Stepwise changes to a nanobody against a putative N-formylglutamate amidohydrolase

The target was a putative bacterial N-formylglutamate amidohydrolase: MSSENLLGPEDPAPVELVNPKGRAPLLLVCEHAGQAVPARLGRLGLTQADLDDHIGWDIGAAALARRLALALDAPAVLQRYSRLVIDCNRPPEAPDAMPEVSDARPVPGNHALSEAARRARIDEIFTPFQEAVARQLARSGLRATFSIHSYTPRMRDGQPRAWDAGFLFREDRATSERLARALQALSGDLTIGLNQPYDVDAASDWFVPRHAEPSGLPHSLVEIRNDHIREASGQALWTTRLAHIFRPFLMETSA

The starting nanobody, numbered sequentially along its chain, was: QVQLVESGGGLVQPGGSLRLSCAASGSNIEYSIMGWYRQAPGKQRELVAHILDDLIIRYADSVKGRFTISRDNAKNTVYLQMNSLKPEDTAVYYCNELGDLDGPYDEDDREQFSSWGQGTQVTVSS

Modelled complex:
């Protein structure tokens, strides 16, 4: 044995399965759910405040995904490690999969990574997560799959982002439009975007092009502005909103 | 401190009806996932019904069509209307409020993520 494993006995498993025996024909995914860092990497040269901030994870998204899974009786697959260790919604070869800078903050633990260090993060975190998602997508009877994300109201070098929520897609515009219309009808005061705040691209994204599109399922990547879901009360409100707009997919016949 | 107080239990004949109430204090239940669980002697606690709101409701297969869960947010109260009661419905019924899920969820540790009432006895016998 020439190299040590990245994840030691005190490190959590990279995959969290919520409600894995859920009977609803819906799969929820949350790639930026956790903020864990393997003990051997310390804090990547960051403070705990940095790791708790939006660069470390999607604030509130895990709580939403867990609550949705339980409310709808659907399984959810959550990734336990900080997106700064490896971003599981990026191809591993992408320059921002293990970023050296995130939102204008240097990430010293990602500087000058060896190929062996990169491979360890891929093999021990990225791959097990993607396999868990693929395993759940292979189940018969699914009607839809949604990835749950959050975003900061403003990046340090960016403009304020006025959208309260966004639905991201590549080829399946129809599902995102349906969700956006349903959310707007439910809450008329929201500003809702399509492919906002981000576009989806096969070279820079994973869930949509690598899981959802090949599955043939209706899908969307859902982005909630994180100031809405920092606290339990906002998380509860947005769980109700998302559960309502996802519910029709539980009742549909495959066409 | 969250407190959940159940009431409305009692003795009823097969085919009868009861309405359970769960009054909550120390939290606003408006957007909470609220539920009823039951535990018969010698059995594990099992889900009876849970409610997020009027459209997002789940029932155990054994009670579907006979029981109705509802909530009154103005009274901060959840109800379970139990109709067509059977002897196998005999159990202690517990009100449940799902708490914060900021940490990893383990199905086996549901009690750690929930607030529970002390229970109300329902007995169905001739």
């Amino acid at each position: 044995m020439s190299s040590e494993n990245l994840l030691g006995p005190e490190d959590p498993a990279p995959v969290e399965l919520v409600n894995p025996k859920g009977r609803a024909p819906l799969l929820l995914v949350c790639e930026h759910a956790g903020q864990a860092v393997p003990a051997r990497l310390g804090r990547l040269g960051l403070t705990q405040a940095d790791l708790d901030d939006h660069i470390g994870w999607d604030i509130g998204a895990a709580a939403l995904a867990r609550r949705l899974a339980l409310a709808l009786d659907a399984p959810a697959v959550l990734q336990r490690y900080s997106r700064l260790v490896i971003d599981c919604n990026r191809p591993p070869e992408a320059p921002d999969a293990m970023p050296e800078v995130s939102d204008a903050r240097p990430v010293p633990g990602n500087h000058a990574l060896s190929e062996a260090a990169r491979r360890a993060r891929i093999d021990e975190i990225f791959t097990p997560f993607q396999e868990a998602v693929a395993r759940q997508l292979a189940r018969s009877g699914l009607r839809a799959t949604f990835s749950i994300h959050s975003y900061t109201p403003r990046m340090r070098d960016g403009q304020p982002r006025a959208w309260d929520a966004g639905f991201l897609f590549r080829e399946d515009r129809a599902t995102s439009e349906r969700l956006a219309r349903a959310l707007q009808a439910l809450s008329g005061d929201l500003t809702i975007g399509l492919n906002q705040p981000y576009d989806v691209d096969a070279a820079s994204d994973w869930f949509v092009p690598r899981h959802a599109e090949p599955s043939g399922l209706p899908h969307s990547l859902v982005e909630i502005r994180n100031d809405h879901i920092r606290e339990a009360s906002g998380q509860a409100l947005w769980t109700t909103r998302l559960a309502h707009i996802f519910r029709p997919f539980l009742m549909e016949t495959s066409a | 401190q969250v407190q959940l107080v159940e009431s409305g239990g009692g003795l009823v004949q097969p085919g009868g009806s009861l309405r359970l109430s769960c009054a909550a204090s120390g939290s606003n239940i408006e957007y909470s996932i609220m539920g009823w669980y039951r535990q018969a002697p010698g059995k594990q606690r099992e889900l009876v019904a849970h409610i997020l709101d009027d459209l997002i409701i789940r029932y155990a297969d054994s009670v579907k069509g006979r029981f109705t869960i509802s909530r009154d947010n103005a009274k901060n109260t959840v109800y379970l209307q139990m109709n067509s009661l059977k002897p196998e419905d005999t159990a202690v019924y517990y009100c449940n409020e799902l708490g914060d899920l900021d940490g990893p969820y383990d199905e086996d540790d549901r009690e750690q993520f929930s607030s529970w009432g002390q229970g109300t006895q329902v007995t169905v016998s001739s």

Every structure and outcome here came from a model's predictions, and nothing was measured at the bench.

The first variant carried D100H in CDR3, and the model judged it much less likely to bind than the starting design. D100 had only grazed target A232, yet with histidine there was no reliable pose. So faint a contact did not explain the drop, and the starting design stayed the incumbent.

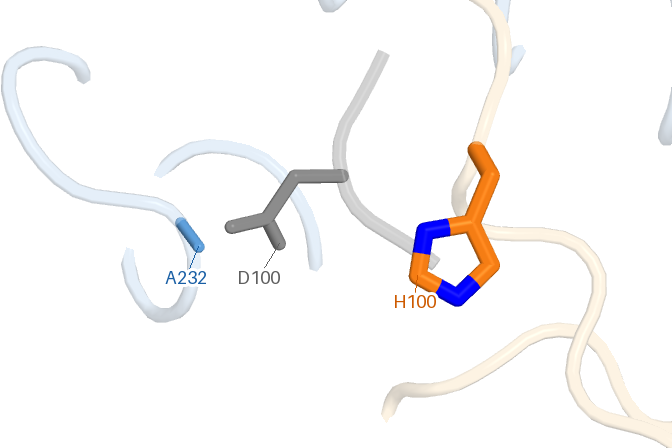
D100H beside target A232, with the variant overlaid on the earlier pose, the old side chain gray, the new one orange and target residues blue. Only one of the repeated predictions is pictured each time, with dashes for its possible hydrogen bonds; some don't hold up in repeat predictions, and the text doesn't count them.

L98G, also in CDR3, made binding far less likely by the model. L98 had rested against L70 on a target helix, and the glycine variant could not be placed with confidence. Removing the side chain probably gave up a hydrophobic contact and may also have loosened the loop.

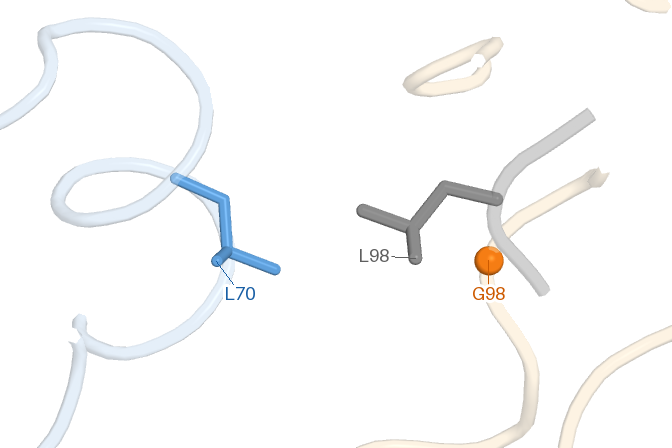
L98G with target L70.

Next, D53V in CDR2 was paired with L101Y in CDR3. Predicted binding became much less likely. D53 had hydrogen-bonded to target H244, which a valine side chain cannot do, while L101 had lain against target R66 and R67 with a backbone hydrogen bond to R66. No dependable pose emerged, and neither change could be blamed alone.

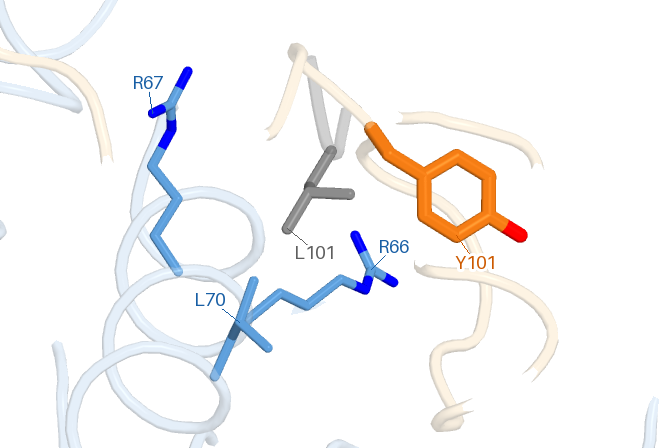
L101Y with target R66, R67 and L70.

With Y31W in CDR1 and P104Y in CDR3, the nanobody was far less likely to bind, by the model. Y31 had leaned on target A236 and L237, and P104 on target R80. The variant's placement was uncertain. Added bulk at either site, or the loss of proline's rigidity, could have been responsible.

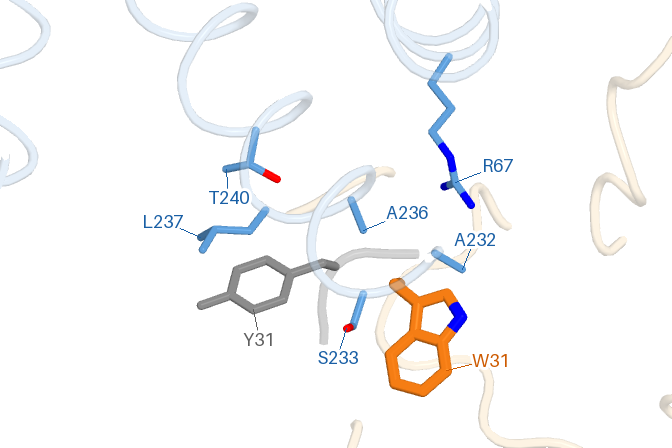
Y31W with target R67, A232, S233, A236, L237 and T240.

I33F in CDR1, together with L101Y, gave a variant the model rated much less likely to bind. I33 had sat against the small target residue A71, where a ring may have lacked room. However, there was no trustworthy pose, and L101Y had now appeared in two unfavorable pairs without being tested separately.

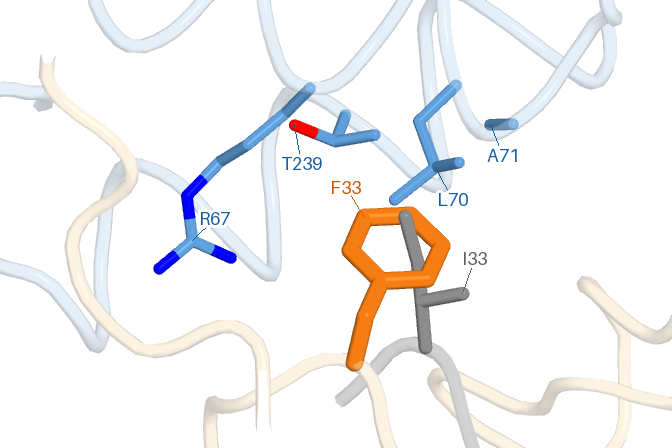
I33F with target R67, L70, A71 and T239.

Y31S alone sharply lowered the modelled likelihood of binding, and the complex was no longer confidently predicted. Serine is probably too short to cover target A236 and L237 as the tyrosine ring had.

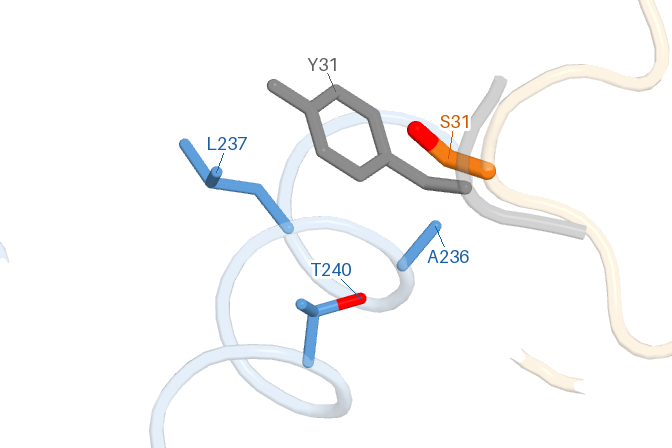
Y31S with target A236, L237 and T240.

The CDR3 change Y105F left the nanobody less likely to bind, according to the model. Phenylalanine kept the backbone hydrogen bond to target E16 and the contact with L70, and it also touched R66. The missing hydroxyl appeared to matter, though the contacts did not show why.

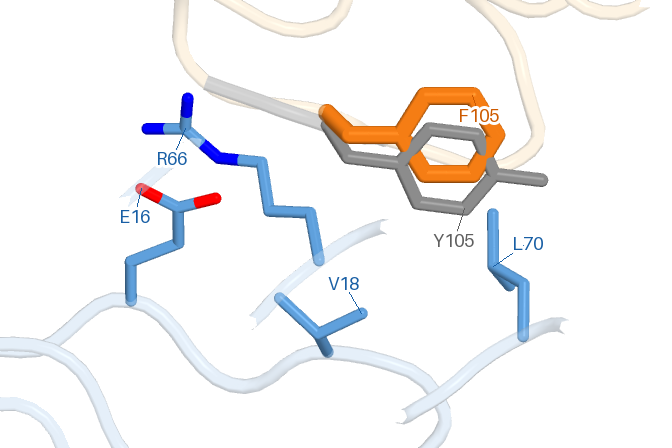
Y105F with target E16, V18, R66 and L70.

G103V, in the same loop, was more likely to bind by the model and became the incumbent. Valine kept glycine's backbone hydrogen bond to target R66, while neighboring D102 lost its own. No new contact accounted for the gain. Valine allows fewer backbone conformations than glycine, so it may have steadied the loop.

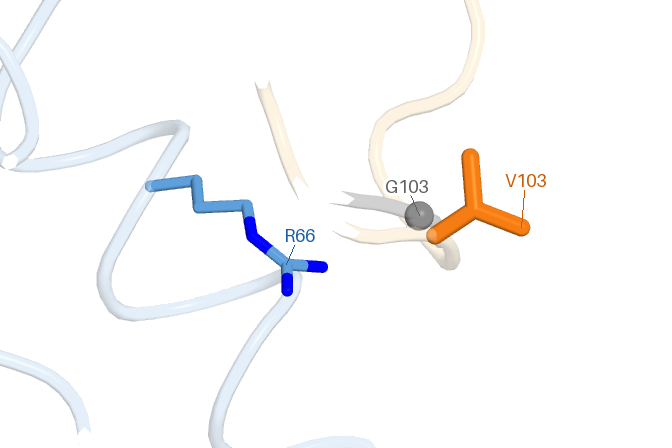
G103V with target R66.

On that background came I56L in CDR2, which the model found much less likely to bind. I56 had nestled among target L72, A243, H244 and R247. Leucine lost L72, and the nanobody's H50 lost its hydrogen bond to the backbone of target A71. Since the two side chains are isomers, this site seemed sensitive to where the chain branches.

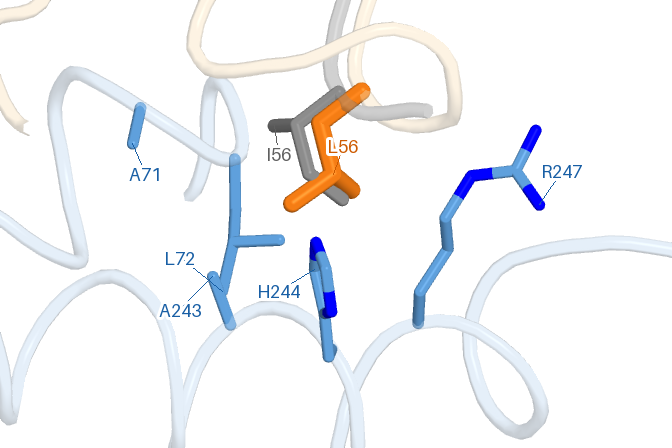
I56L with target A71, L72, A243, H244 and R247.

E107N in CDR3 cut the predicted chance of binding steeply. E107 had merely brushed target N19, but the asparagine variant had no convincing pose. The lost charge may have mattered, although the contacts offered no clear explanation.

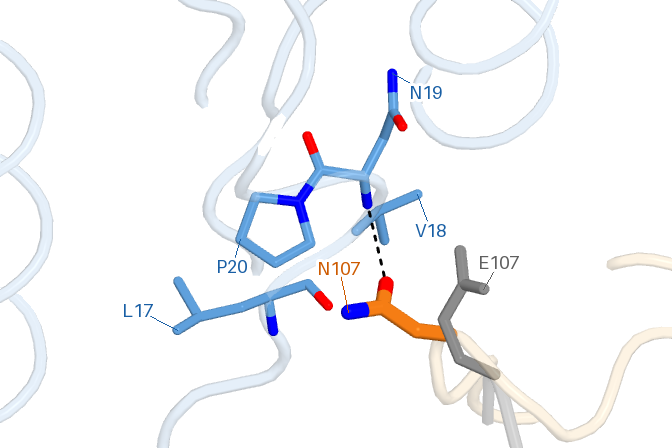
E107N with target L17, V18, N19 and P20.

L52Y in CDR2 and D102G in CDR3 were tried together, and binding was far less likely in the model. L52 had lightly touched target A71, T239, T240 and A243, and D102 had skimmed A63 and R66. The model could not settle on a pose. Crowding by tyrosine and loosening by glycine were both plausible causes.

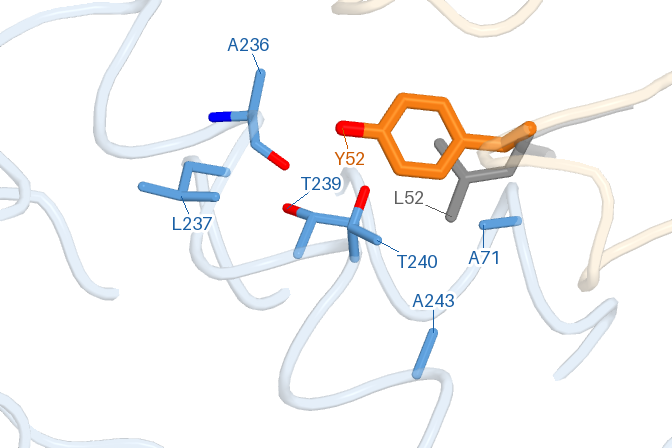
L52Y overlaid on the earlier pose, with target A71, A236, L237, T239, T240 and A243.

Combining I33Y in CDR1 with G99Y in CDR3 produced a nanobody much less likely to bind, by prediction. I33 had contacted target A71, and G99 by then made only marginal contact with R67. Two new rings may have overfilled the space along this helix, but with no reliable pose their effects could not be separated.

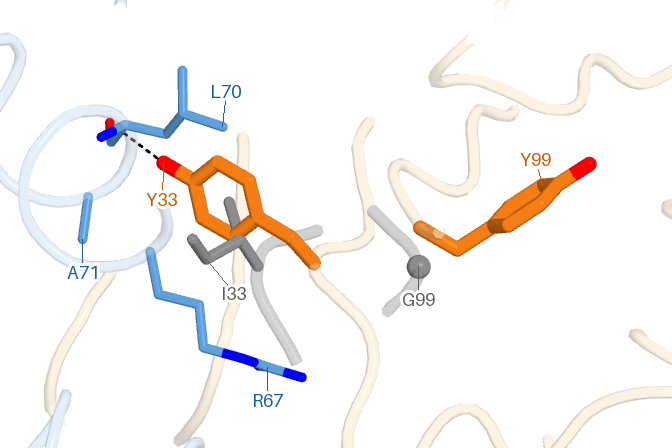
I33Y and G99Y with target R67, L70 and A71.

R58N in CDR2 came with D109Y in CDR3. The model rated this variant more likely to bind, and both changes joined G103V in the incumbent. Position 58 traded a salt bridge with target D73 for a hydrogen bond to the backbone of A71. D109 had made no steady contact, whereas Y109 lay against target L70. The nanobody's Y105 left L70 and gained contact with E16 and N19, and I33 reached target R67. The new ring may have covered L70 in place of Y105, but neither change was tested alone.

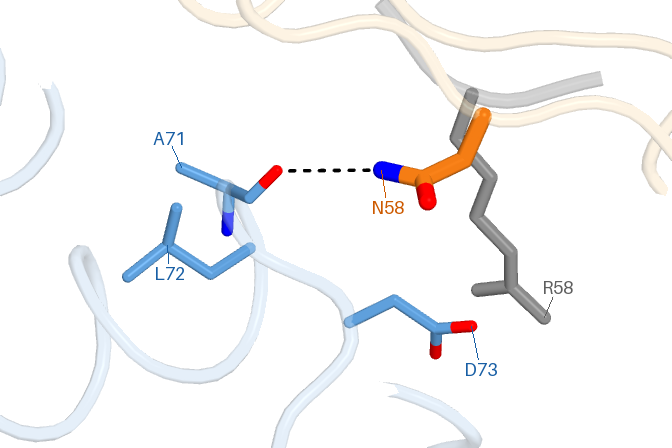
R58N with target A71, L72 and D73.

After P104H in CDR3, modelled binding was much less likely. Histidine formed a hydrogen bond to target R66 in place of proline's contact with R80. Elsewhere, the nanobody's H50 lost its bond to A71, L55 its packing against R247, and Y105 its contact with V18. Such scattered losses suggested that proline had helped set the position of the whole nanobody.

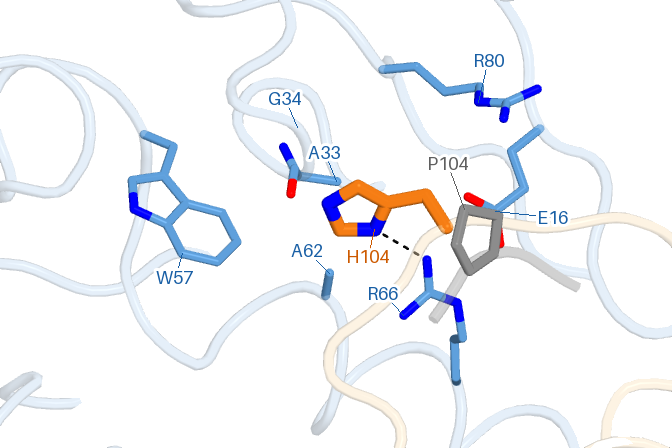
P104H with target residues including E16, R66 and R80.

Y105L was far less likely to bind than the incumbent, by the model. Tyrosine had spread across target E16, V18, N19 and P20, a strand and the loop after it. Leucine kept the backbone bond to E16 but lay only against V18 and R66, and the bond from the nanobody's H50 to A71 disappeared. Given the result with phenylalanine, both ring and hydroxyl seemed useful here.

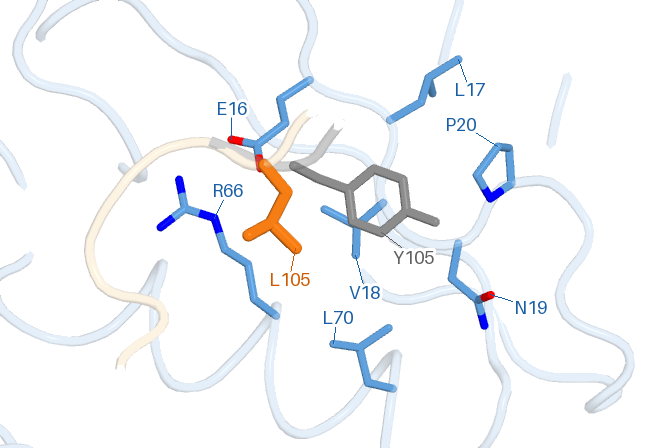
Y105L with target E16, L17, V18, N19, P20, R66 and L70.

For D53Y in CDR2, the model considered binding much less likely and offered no firm pose. D53 had both touched and hydrogen-bonded to target H244. A short carboxylate probably suited that histidine better than a bulky ring, which was also consistent with the earlier pair containing D53V.

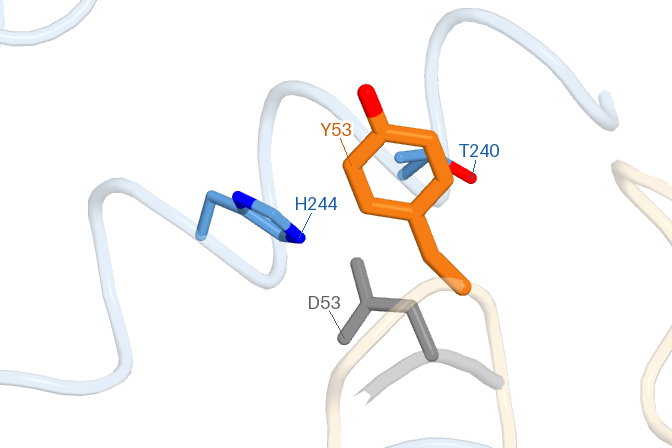
D53Y overlaid on the earlier pose, with target T240 and H244.

L101F in CDR3 made the nanobody more likely to bind by the model, so it became the incumbent. Phenylalanine kept leucine's backbone bond to target R66 and its contacts with R66 and R67, and extended to A63 and L70. The nanobody's Y31 gained a backbone bond to R67 and contact with S233 while leaving L237 and T240, and I33 moved from R67 to L70. The ring probably covered this helix face more fully. The earlier L101Y variants could have suffered from the hydroxyl or from their accompanying changes.

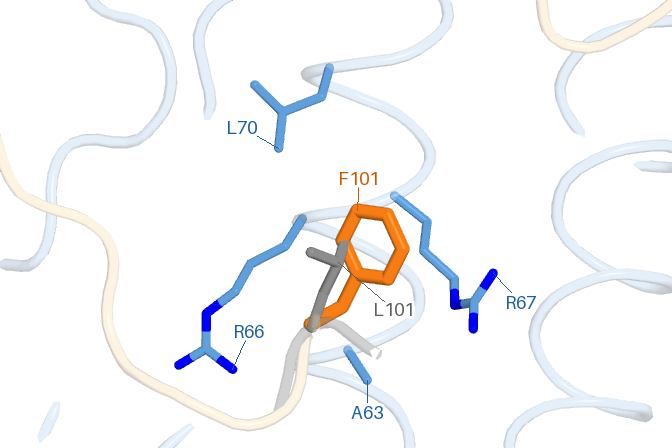
L101F with target A63, R66, R67 and L70.

The best design overall carried R58N, L101F, G103V and D109Y. By the model it was far more likely to bind than the starting nanobody, and its interface was confidently predicted. Its sequence was: QVQLVESGGGLVQPGGSLRLSCAASGSNIEYSIMGWYRQAPGKQRELVAHILDDLIINYADSVKGRFTISRDNAKNTVYLQMNSLKPEDTAVYYCNELGDFDVPYDEDYREQFSSWGQGTQVTVSS

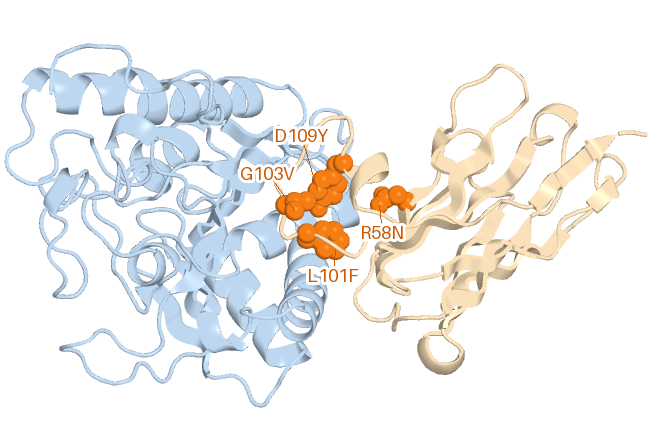
The whole final complex, with the target pale blue, the nanobody pale orange and the side chains that differ from the start as orange spheres.

The predictions favored nonpolar cover for the target helix running from A63 to A71. In the nanobody, I33, L98, F101 and Y109 gathered around target L70, while the backbones of F101 and V103 bonded to R66. The nanobody's H50 and N58 bonded to the target backbone at L70 and A71, and its framework residue D61 kept a salt bridge with R23.

Along the target helix from A232 to R247, the model preferred tyrosine at nanobody position 31, a short acidic residue at 53 facing H244, and branched isoleucine at 56. Near target R80 and the stretch from E16 to P20, it favored proline at nanobody position 104 and tyrosine at 105.

The predictions argued against shrinking Y31, L98 or Y105, swapping I56 for leucine, and putting a ring at 53 or 104. Rings at 33, 52 and 99 were also suspect, though they were only tried in pairs. Even the lightly contacting acids D100 and E107 were better left in place, by the model, so sparse contact did not mean a position was free to change.